The target is arsenate reductase (glutaredoxin) from Bacteroidota.

Target sequence: MIRIYHNPHCKKSRAGLNYLQQSGHNFEVVEYLKKPLNAGQLKTLISKTGLGPKDLIRTQEDIFKTLYKGKDLTDDQWIEAIVAHPKLLKRPLIESDREAVYADPPEQADRILHTT

Starting minibinder: RSLKELIDLIEKYYEEDEELYLKYIEEFYAIKDKEGIEFFDDDDEEITDEEFFIVLKSIKGEIDSEEEEKLYKEFIKKYPKALKVLKVLKKLYQ

This is the structural model for those sequences.
């Protein structure tokens, strides 16, 4: 099952969704701002990217600048930051059973679509 | 489907049917994107659901309360380019 972690109010996220829709693959949309991921779900998702949690933080967010900028947090602490503030998570993320990718540009999704 | 019908469907299914709500929001943004008008310079920016519903009320000409007017003014101050977006969408609405 392919999933896209999506915010419809974000043009970048819509571009990833449109790319996935045009692929013809079946997929599920996860609106992570309305149904936030817990720490276990985030840890699993982020591990599939091959990146660390810090790499998937939207550092332009005011909440990042106010609470987290300049702090030396562990991976688990970054995951808890995203649990507390889901807006921190980069989007869209596209996930298969074994892999995930930050789909910006949308063509990054090809790594998922070509292996599934 | 007209913009009037689409806004009615969005409001009807908000908190009633998440799948239909998302479908109609995606249609709304497709109309906006086709017109080539943007709230932001940066495609990574986003608005909140609260801001989105103020946008919908503005398009319909239904910003009525003092609280709604305050939220609208704050939204426009934060995103000045929204004035052009709303002008285009109000014309499409009628």
């Amino acid at each position: 099952m392919i999933r896209i972690y999506h915010n419809p109010h974000c043009k970048k996220s819509r571009a990833g969704l449109n790319y996935l829709q045009q692929s013809g693959h079946n997929f599920e949309v996860v609106e992570y701002l309305k149904k936030p991921l817990n720490a276990g779900q985030l840890k699993t998702l982020i591990s599939k990217t091959g990146l660390g949690p810090k790499d998937l933080i939207r550092t332009q967010e005011d909440i990042f600048k106010t609470l987290y900028k300049g702090k030396d947090l562990t991976d688990d602490q970054w995951i808890e930051a995203i649990v507390a503030h889901p807006k921190l998570l980069k989007r869209p993320l596209i996930e298969s059973d074994r892999e995930a990718v930050y789909a910006d540009p949308p063509e990054q999704a090809d790594r998922i679509l070509h292996t599934t | 489907r007209s913009l009037k019908e689409l806004i009615d469907l969005i409001e009807k299914y908000y908190e009633e049917d998440e799948e239909l709500y998302l479908k109609y929001i995606e249609e709304f943004y497709a109309i906006k994107d086709k017109e080539g008008i943007e709230f932001f310079d940066d495609d990574d920016e986003e608005i909140t659901d609260e801001e989105f519903f103020i946008v919908l009320k503005s398009i319909k000409g239904e910003i009525d309360s003092e609280e709604e007017e305050k939220l609208y003014k704050e939204f426009i101050k934060k995103y000045p380019k929204a004035l052009k977006v709303l002008k285009v969408l109000k014309k499409l609405y009628q």

All structures and binding outcomes here came from computation, not from experiment.

The first round, L22E+I25L+E26M, lowered predicted affinity relative to the starting design. The binder's Leu22 had rested against the target's Pro8 and Val29, whereas Glu22 lost both and sat beside the like-charged Glu31, a plausible source of repulsion. Leu25 kept Pro8 and added His9, while Met26 stayed on Leu17 but gave up a hydrogen bond to His6. With the swaps made together, none could be blamed alone.

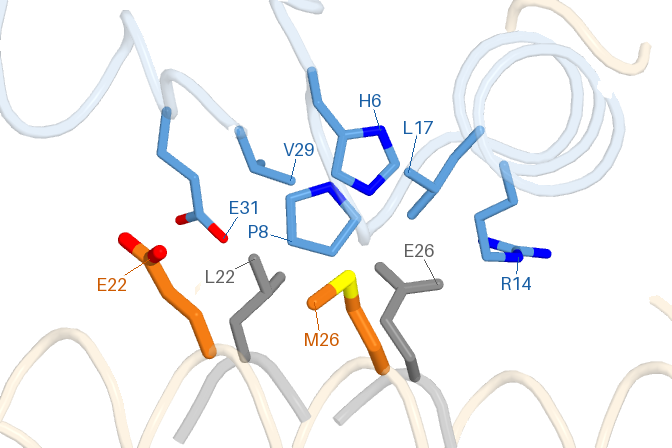
E26M and L22E near the target's His6, Pro8, Leu17, Val29 and Glu31, with old side chains gray, new ones orange and target residues blue. These views use one predicted model apiece and draw its polar contacts as dashes; only those that persist from model to model count as bonds in the text.

In round two, E18D+F52I was expected to be a weaker binder. The shorter Asp18 kept the salt bridge to the target's Lys35 and escaped Glu31, and Ile52 still touched the target's His9. The contacts did not explain the loss, though isoleucine may cover a histidine ring less well than phenylalanine does.

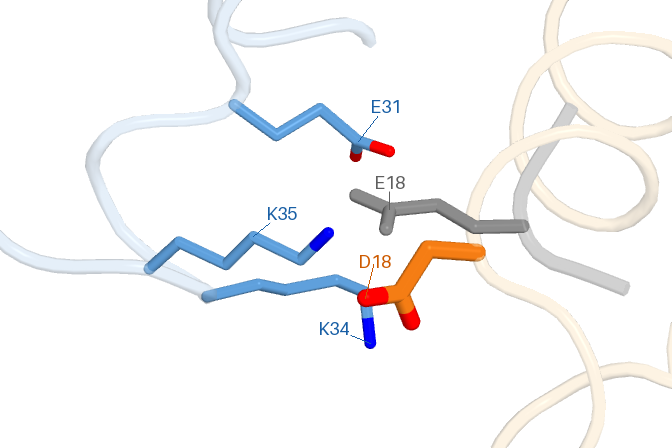
E18D with the target's Glu31, Lys34 and Lys35.

L22K, in the binder's second helix, left predicted affinity about the same. Lys22 traded leucine's nonpolar contacts for a hydrogen bond to the target's Val29 backbone and contact with Glu31. A positive side chain apparently suited this acidic neighbor well enough to compensate, but the starting sequence remained the working design.

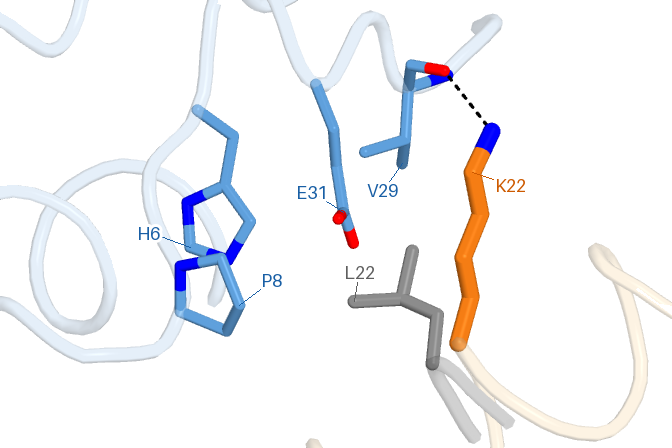
L22K with the target's Pro8, Val29 and Glu31.

Round four, Y14W+E18Q+E26Y, also made little difference to predicted affinity. Trp14 settled against the target's Lys34, Gln18 exchanged the Lys35 salt bridge for hydrogen bonds to Glu31 and the Val29 backbone, and Tyr26 moved from His6 and Leu17 to Arg14 and Asn18. The binder's Ile25 and Tyr29 both left Pro8, so gains and losses may have canceled.

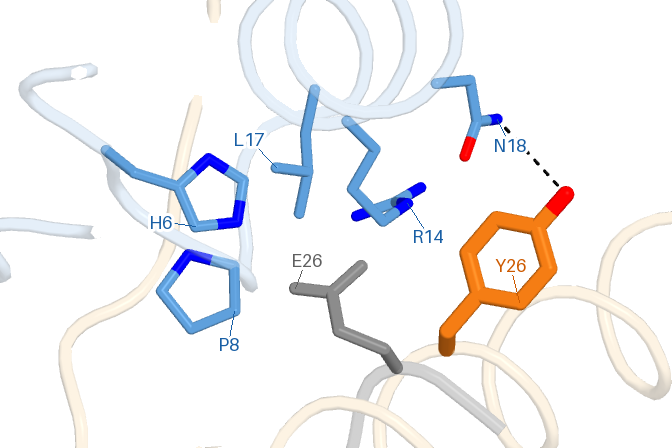
E26Y with the target's His6, Arg14, Leu17 and Asn18.

With Y29F, predicted affinity was far lower. Tyr29, in the second helix, had lain against the target's Pro8, His9 and Arg14 and hydrogen-bonded to His9. Phenylalanine lacks only the hydroxyl, which suggested that this group helped anchor the ring. The variant could not be placed reliably on the target, so its new contacts were unknown.

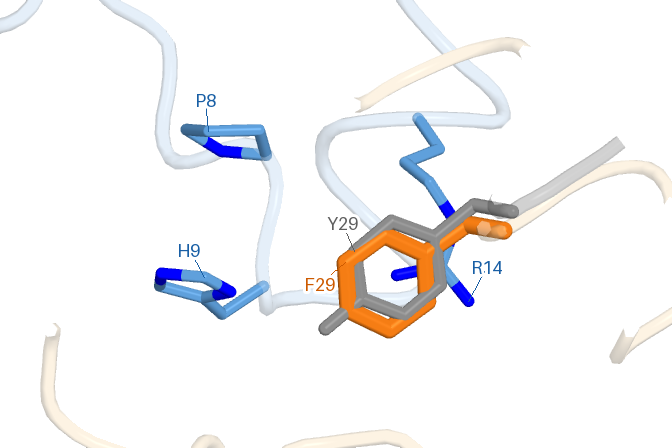
Y29F with the target's Pro8, His9 and Arg14.

Round six, K32L+E46D+D49E, was expected to be a stronger binder and became the working design. Leu32 made no lasting contact but removed a positive charge near the target's Arg14. In the binder's loop, Asp46 kept Asn7, His9, Cys10 and the Arg91 salt bridge while losing the bridge to Lys87. Glu49, in the third helix, held Lys34 but lost a hydrogen bond to His9. Relief of repulsion was a plausible reason for the gain, although no swap was tested alone.

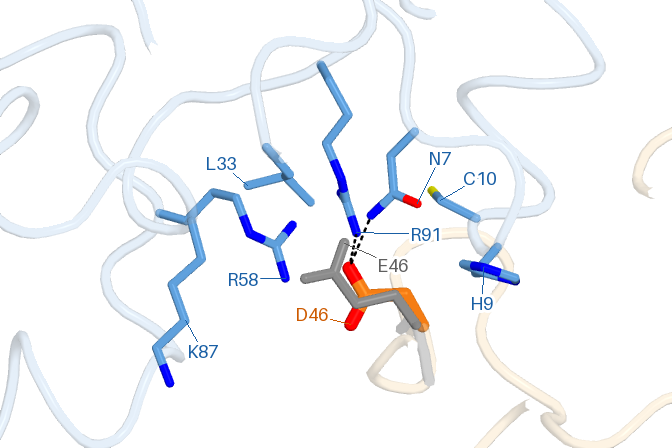
E46D with the target's Asn7, His9, Cys10, Lys87 and Arg91.

Predicted affinity fell with E26K+I47R. Lys26 left the target's His6 and Arg14 to hydrogen-bond with Gln21, and Arg47 replaced isoleucine's packing on His9 with a bond to its backbone. The binder's Glu18 also lost Lys35. Added positive charge probably fitted poorly against a surface rich in lysine and arginine.

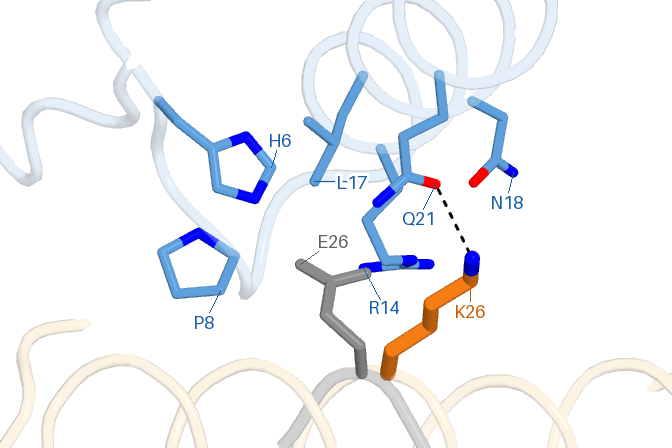
E26K with the target's His6, Arg14 and Gln21.

Round eight tried D44N, and predicted affinity was lower. The loop residue Asp44 had formed salt bridges with the target's Lys12, Arg58 and Arg91, along with hydrogen bonds that included Gln60. Asparagine, similar in shape but neutral, kept only a backbone hydrogen bond with Arg58, and the binder's Asp43 lost Lys11 and Lys12. The negative charge seemed to hold the loop in this basic site.

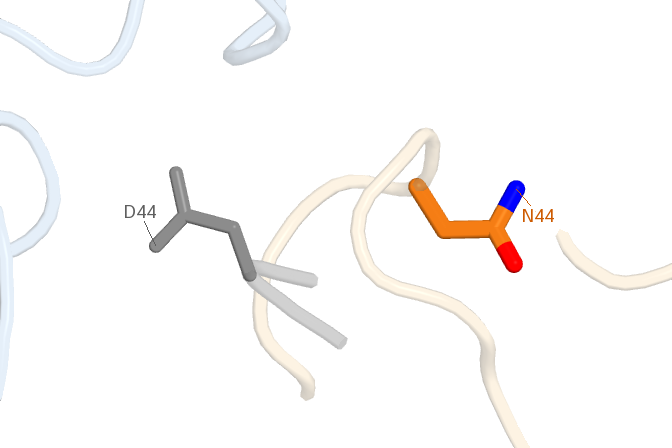
D44N, with the old binder laid onto the new pose and no target residue near enough to draw.

E26M on its own raised predicted affinity and was carried forward. Glu26 had hydrogen-bonded to the target's His6 and touched Arg14, while Met26 lay against Arg14 and Leu17. A flexible, nonpolar side chain probably suited the leucine and the arginine's hydrocarbon stem. This also pointed to the other swaps as the likelier cause of the loss in round one.

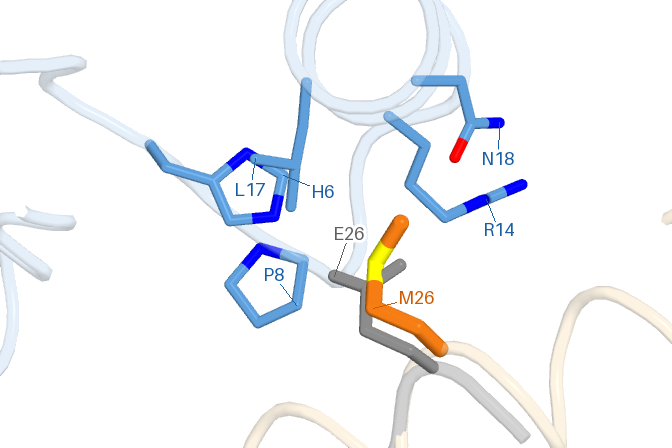
E26M with the target's His6, Arg14 and Leu17.

The pair E18D+D44T was expected to bind more weakly than the new working design. Asp18 formed salt bridges with both Lys34 and Lys35 of the target, but Thr44 retained only the backbone hydrogen bond with Arg58, and the binder's Glu38 and Asp43 lost their hold on Lys11. The resemblance to D44N implicated the missing charge at position 44.

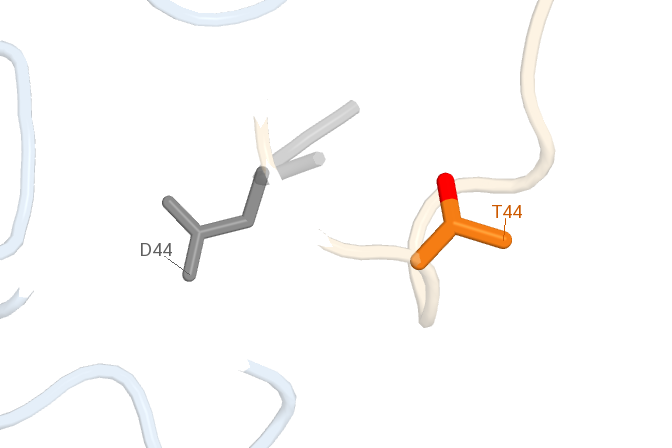
D44T, with the old binder laid onto the new pose and no target residue within drawing range.

Round eleven, D43I, gave a much lower predicted affinity. The binder's Asp43 had nestled against the target's Lys11 and Lys12, pairing backbone to backbone with Lys12, but Ile43 made no persistent contact. A branched, nonpolar residue may have disturbed the loop's shape as well as removing a charge suited to the lysines.

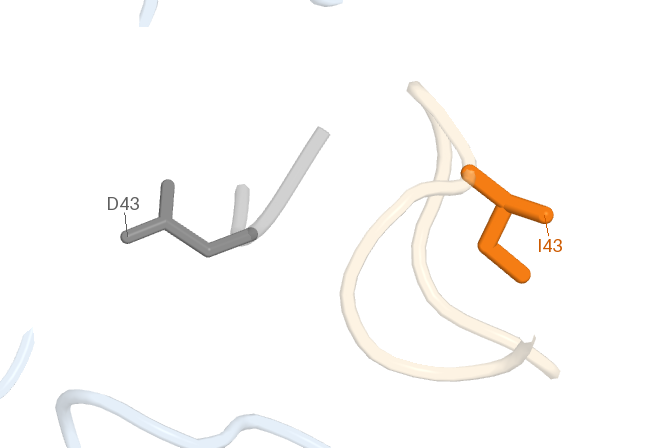
D43I, with the old binder laid onto the new pose and no target residue close enough to show.

D43Q+E49D was expected to be a weaker binder. Gln43 preserved the backbone pairing with the target's Lys12 and the contact with Lys11, but no longer packed against Lys12. Asp49 kept Lys34 and regained its hydrogen bond to His9. A polar residue appeared to support the loop better than isoleucine had, though either swap could have caused the decline.

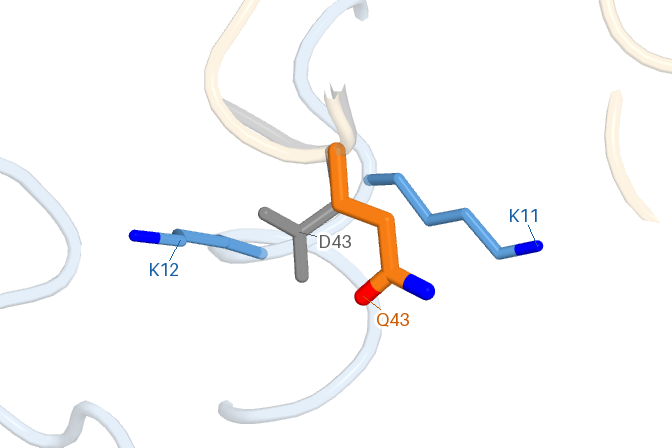
D43Q with the target's Lys11 and Lys12.

In round thirteen, Y14K+Y21S had higher predicted affinity and became the working design. Position 14, in the first helix, made no regular target contact before or after, and Tyr21, in the second, had only grazed the target's Lys34, which Ser21 did not reach. Elsewhere, the binder's Leu22 gained Glu31 and Asp33 recovered a salt bridge with Arg14. Any benefit was probably indirect, perhaps because less bulk let the helices settle differently.

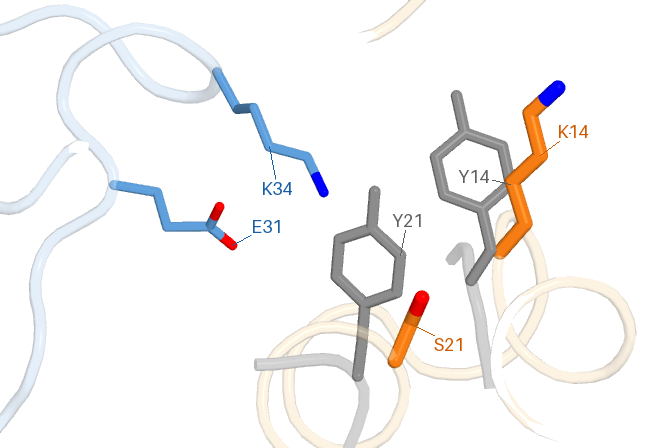
Y21S and Y14K with the target's Glu31 and Lys34.

Predicted affinity dropped sharply with Y29F+E38L+D44A. Phe29 still lay against the target's Pro8, His9 and Arg14 but lacked the hydrogen bond to His9. Leu38 gave up the salt bridge to Lys11, Ala44 lost all of aspartate's steady contacts, and the binder's Asp43 came away too. Several polar anchors vanished at once, so their separate costs were unclear.

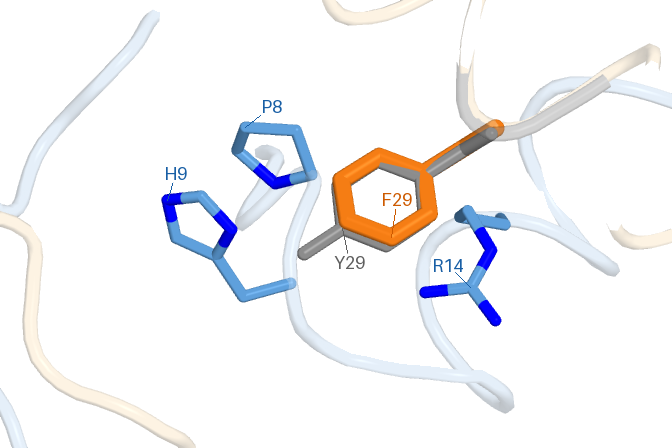
Y29F with the target's Pro8, His9 and Arg14.

The reversal K14Y left predicted affinity essentially unchanged, and Lys14 was kept. The restored tyrosine touched the target's Lys34, which lysine had not, while the binder's Asp33 lost Arg14. Since position 14 accepted either residue, Y21S was the likelier source of the gain in round thirteen.

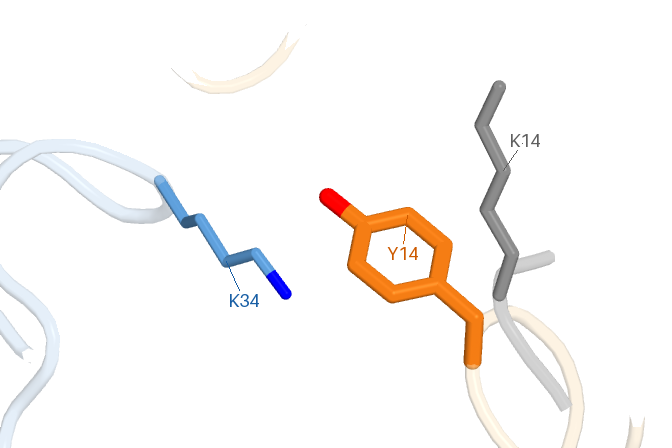
K14Y with the target's Lys34.

Y29H+D44N+E45V was expected to be a far weaker binder. His29 kept contact with the target's His9 and Arg14 and hydrogen-bonded to His9 and the Pro8 backbone, but no longer packed on Pro8. Asn44 merely brushed Gln60, Val45 lost glutamate's faint contacts, and the binder's Glu38 and Asp43 left Lys11. Stripping acids from the loop probably contributed, so histidine's own effect remained uncertain.

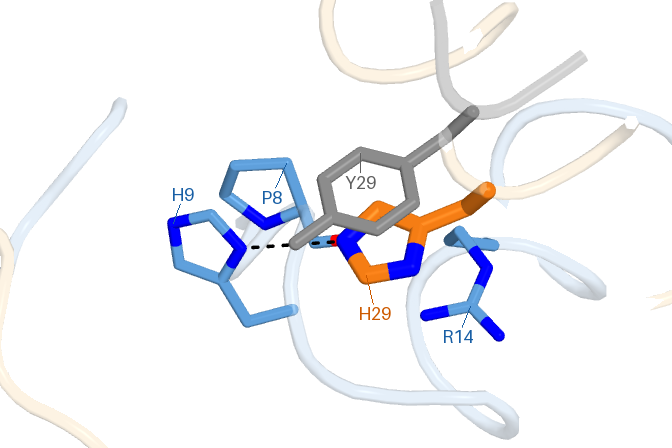
Y29H with the target's Pro8, His9 and Arg14.

Round seventeen, L22M+E45K+E49D, had much lower predicted affinity. Met22 kept the target's Pro8 and Glu31 but lost Val29, and Asp49 kept its bonds to His9 and Lys34 but packed less against the lysine. Lys45 found no stable partner where glutamate had skimmed Lys11 and Arg91. The binder's Asp43 lost Lys12 and Asp44 lost a hydrogen bond with Arg91, suggesting that the reversed charge unsettled the loop.

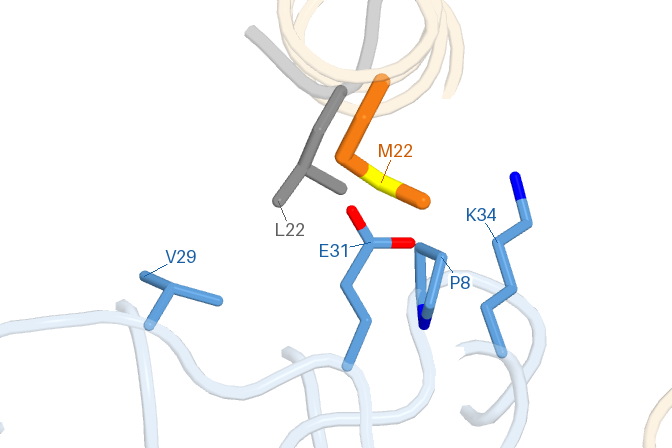
L22M with the target's Pro8, Val29, Glu31 and Lys34.

The best design overall was the one from round thirteen, carrying Y14K+Y21S+E26M+K32L+E46D+D49E. Its interface was modeled with confidence, and its predicted affinity was far higher than that of the start.

Final sequence: RSLKELIDLIEKYKEEDEELSLKYIMEFYAILDKEGIEFFDDDDEDITEEEFFIVLKSIKGEIDSEEEEKLYKEFIKKYPKALKVLKVLKKLYQ

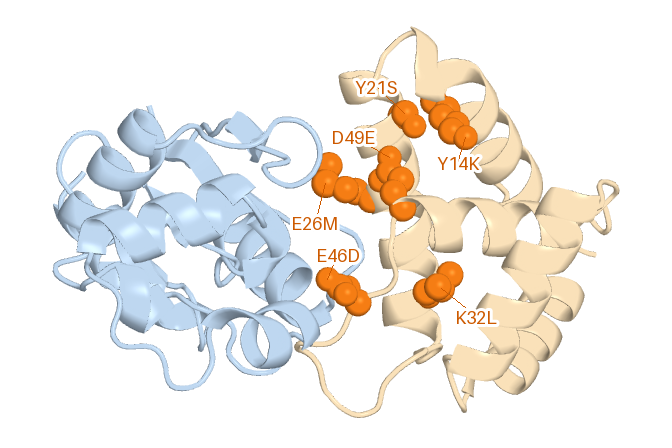
The whole final complex, with the target pale blue, the binder pale orange and side chains that differ from the start as orange spheres.

For this target, the predictions favored an acidic binder loop facing the basic cluster of Lys11, Lys12, Arg58, Lys87 and Arg91. Asp43 and Asp44 had the clearest support, with Glu38 and Asp46 supplying further salt bridges. On the second helix, they favored Tyr29, hydroxyl included, against the target's Pro8, His9 and Arg14, and nonpolar Met26 against Leu17. Leu22 and Ile25 covered Pro8, although lysine was tolerated at 22. Ile47 and Phe52 packed around His9, while Glu18, Asp33 and Glu49 paired with the target's Lys35, Arg14 and Lys34.

The predictions argued against neutralizing Asp44, placing a branched nonpolar residue at 43 or removing the Tyr29 hydroxyl. More tentatively, because the evidence came from combined swaps, they favored a small residue at 21 and disfavored an acid at 22 and positive charges at 26, 32, 45 and 47.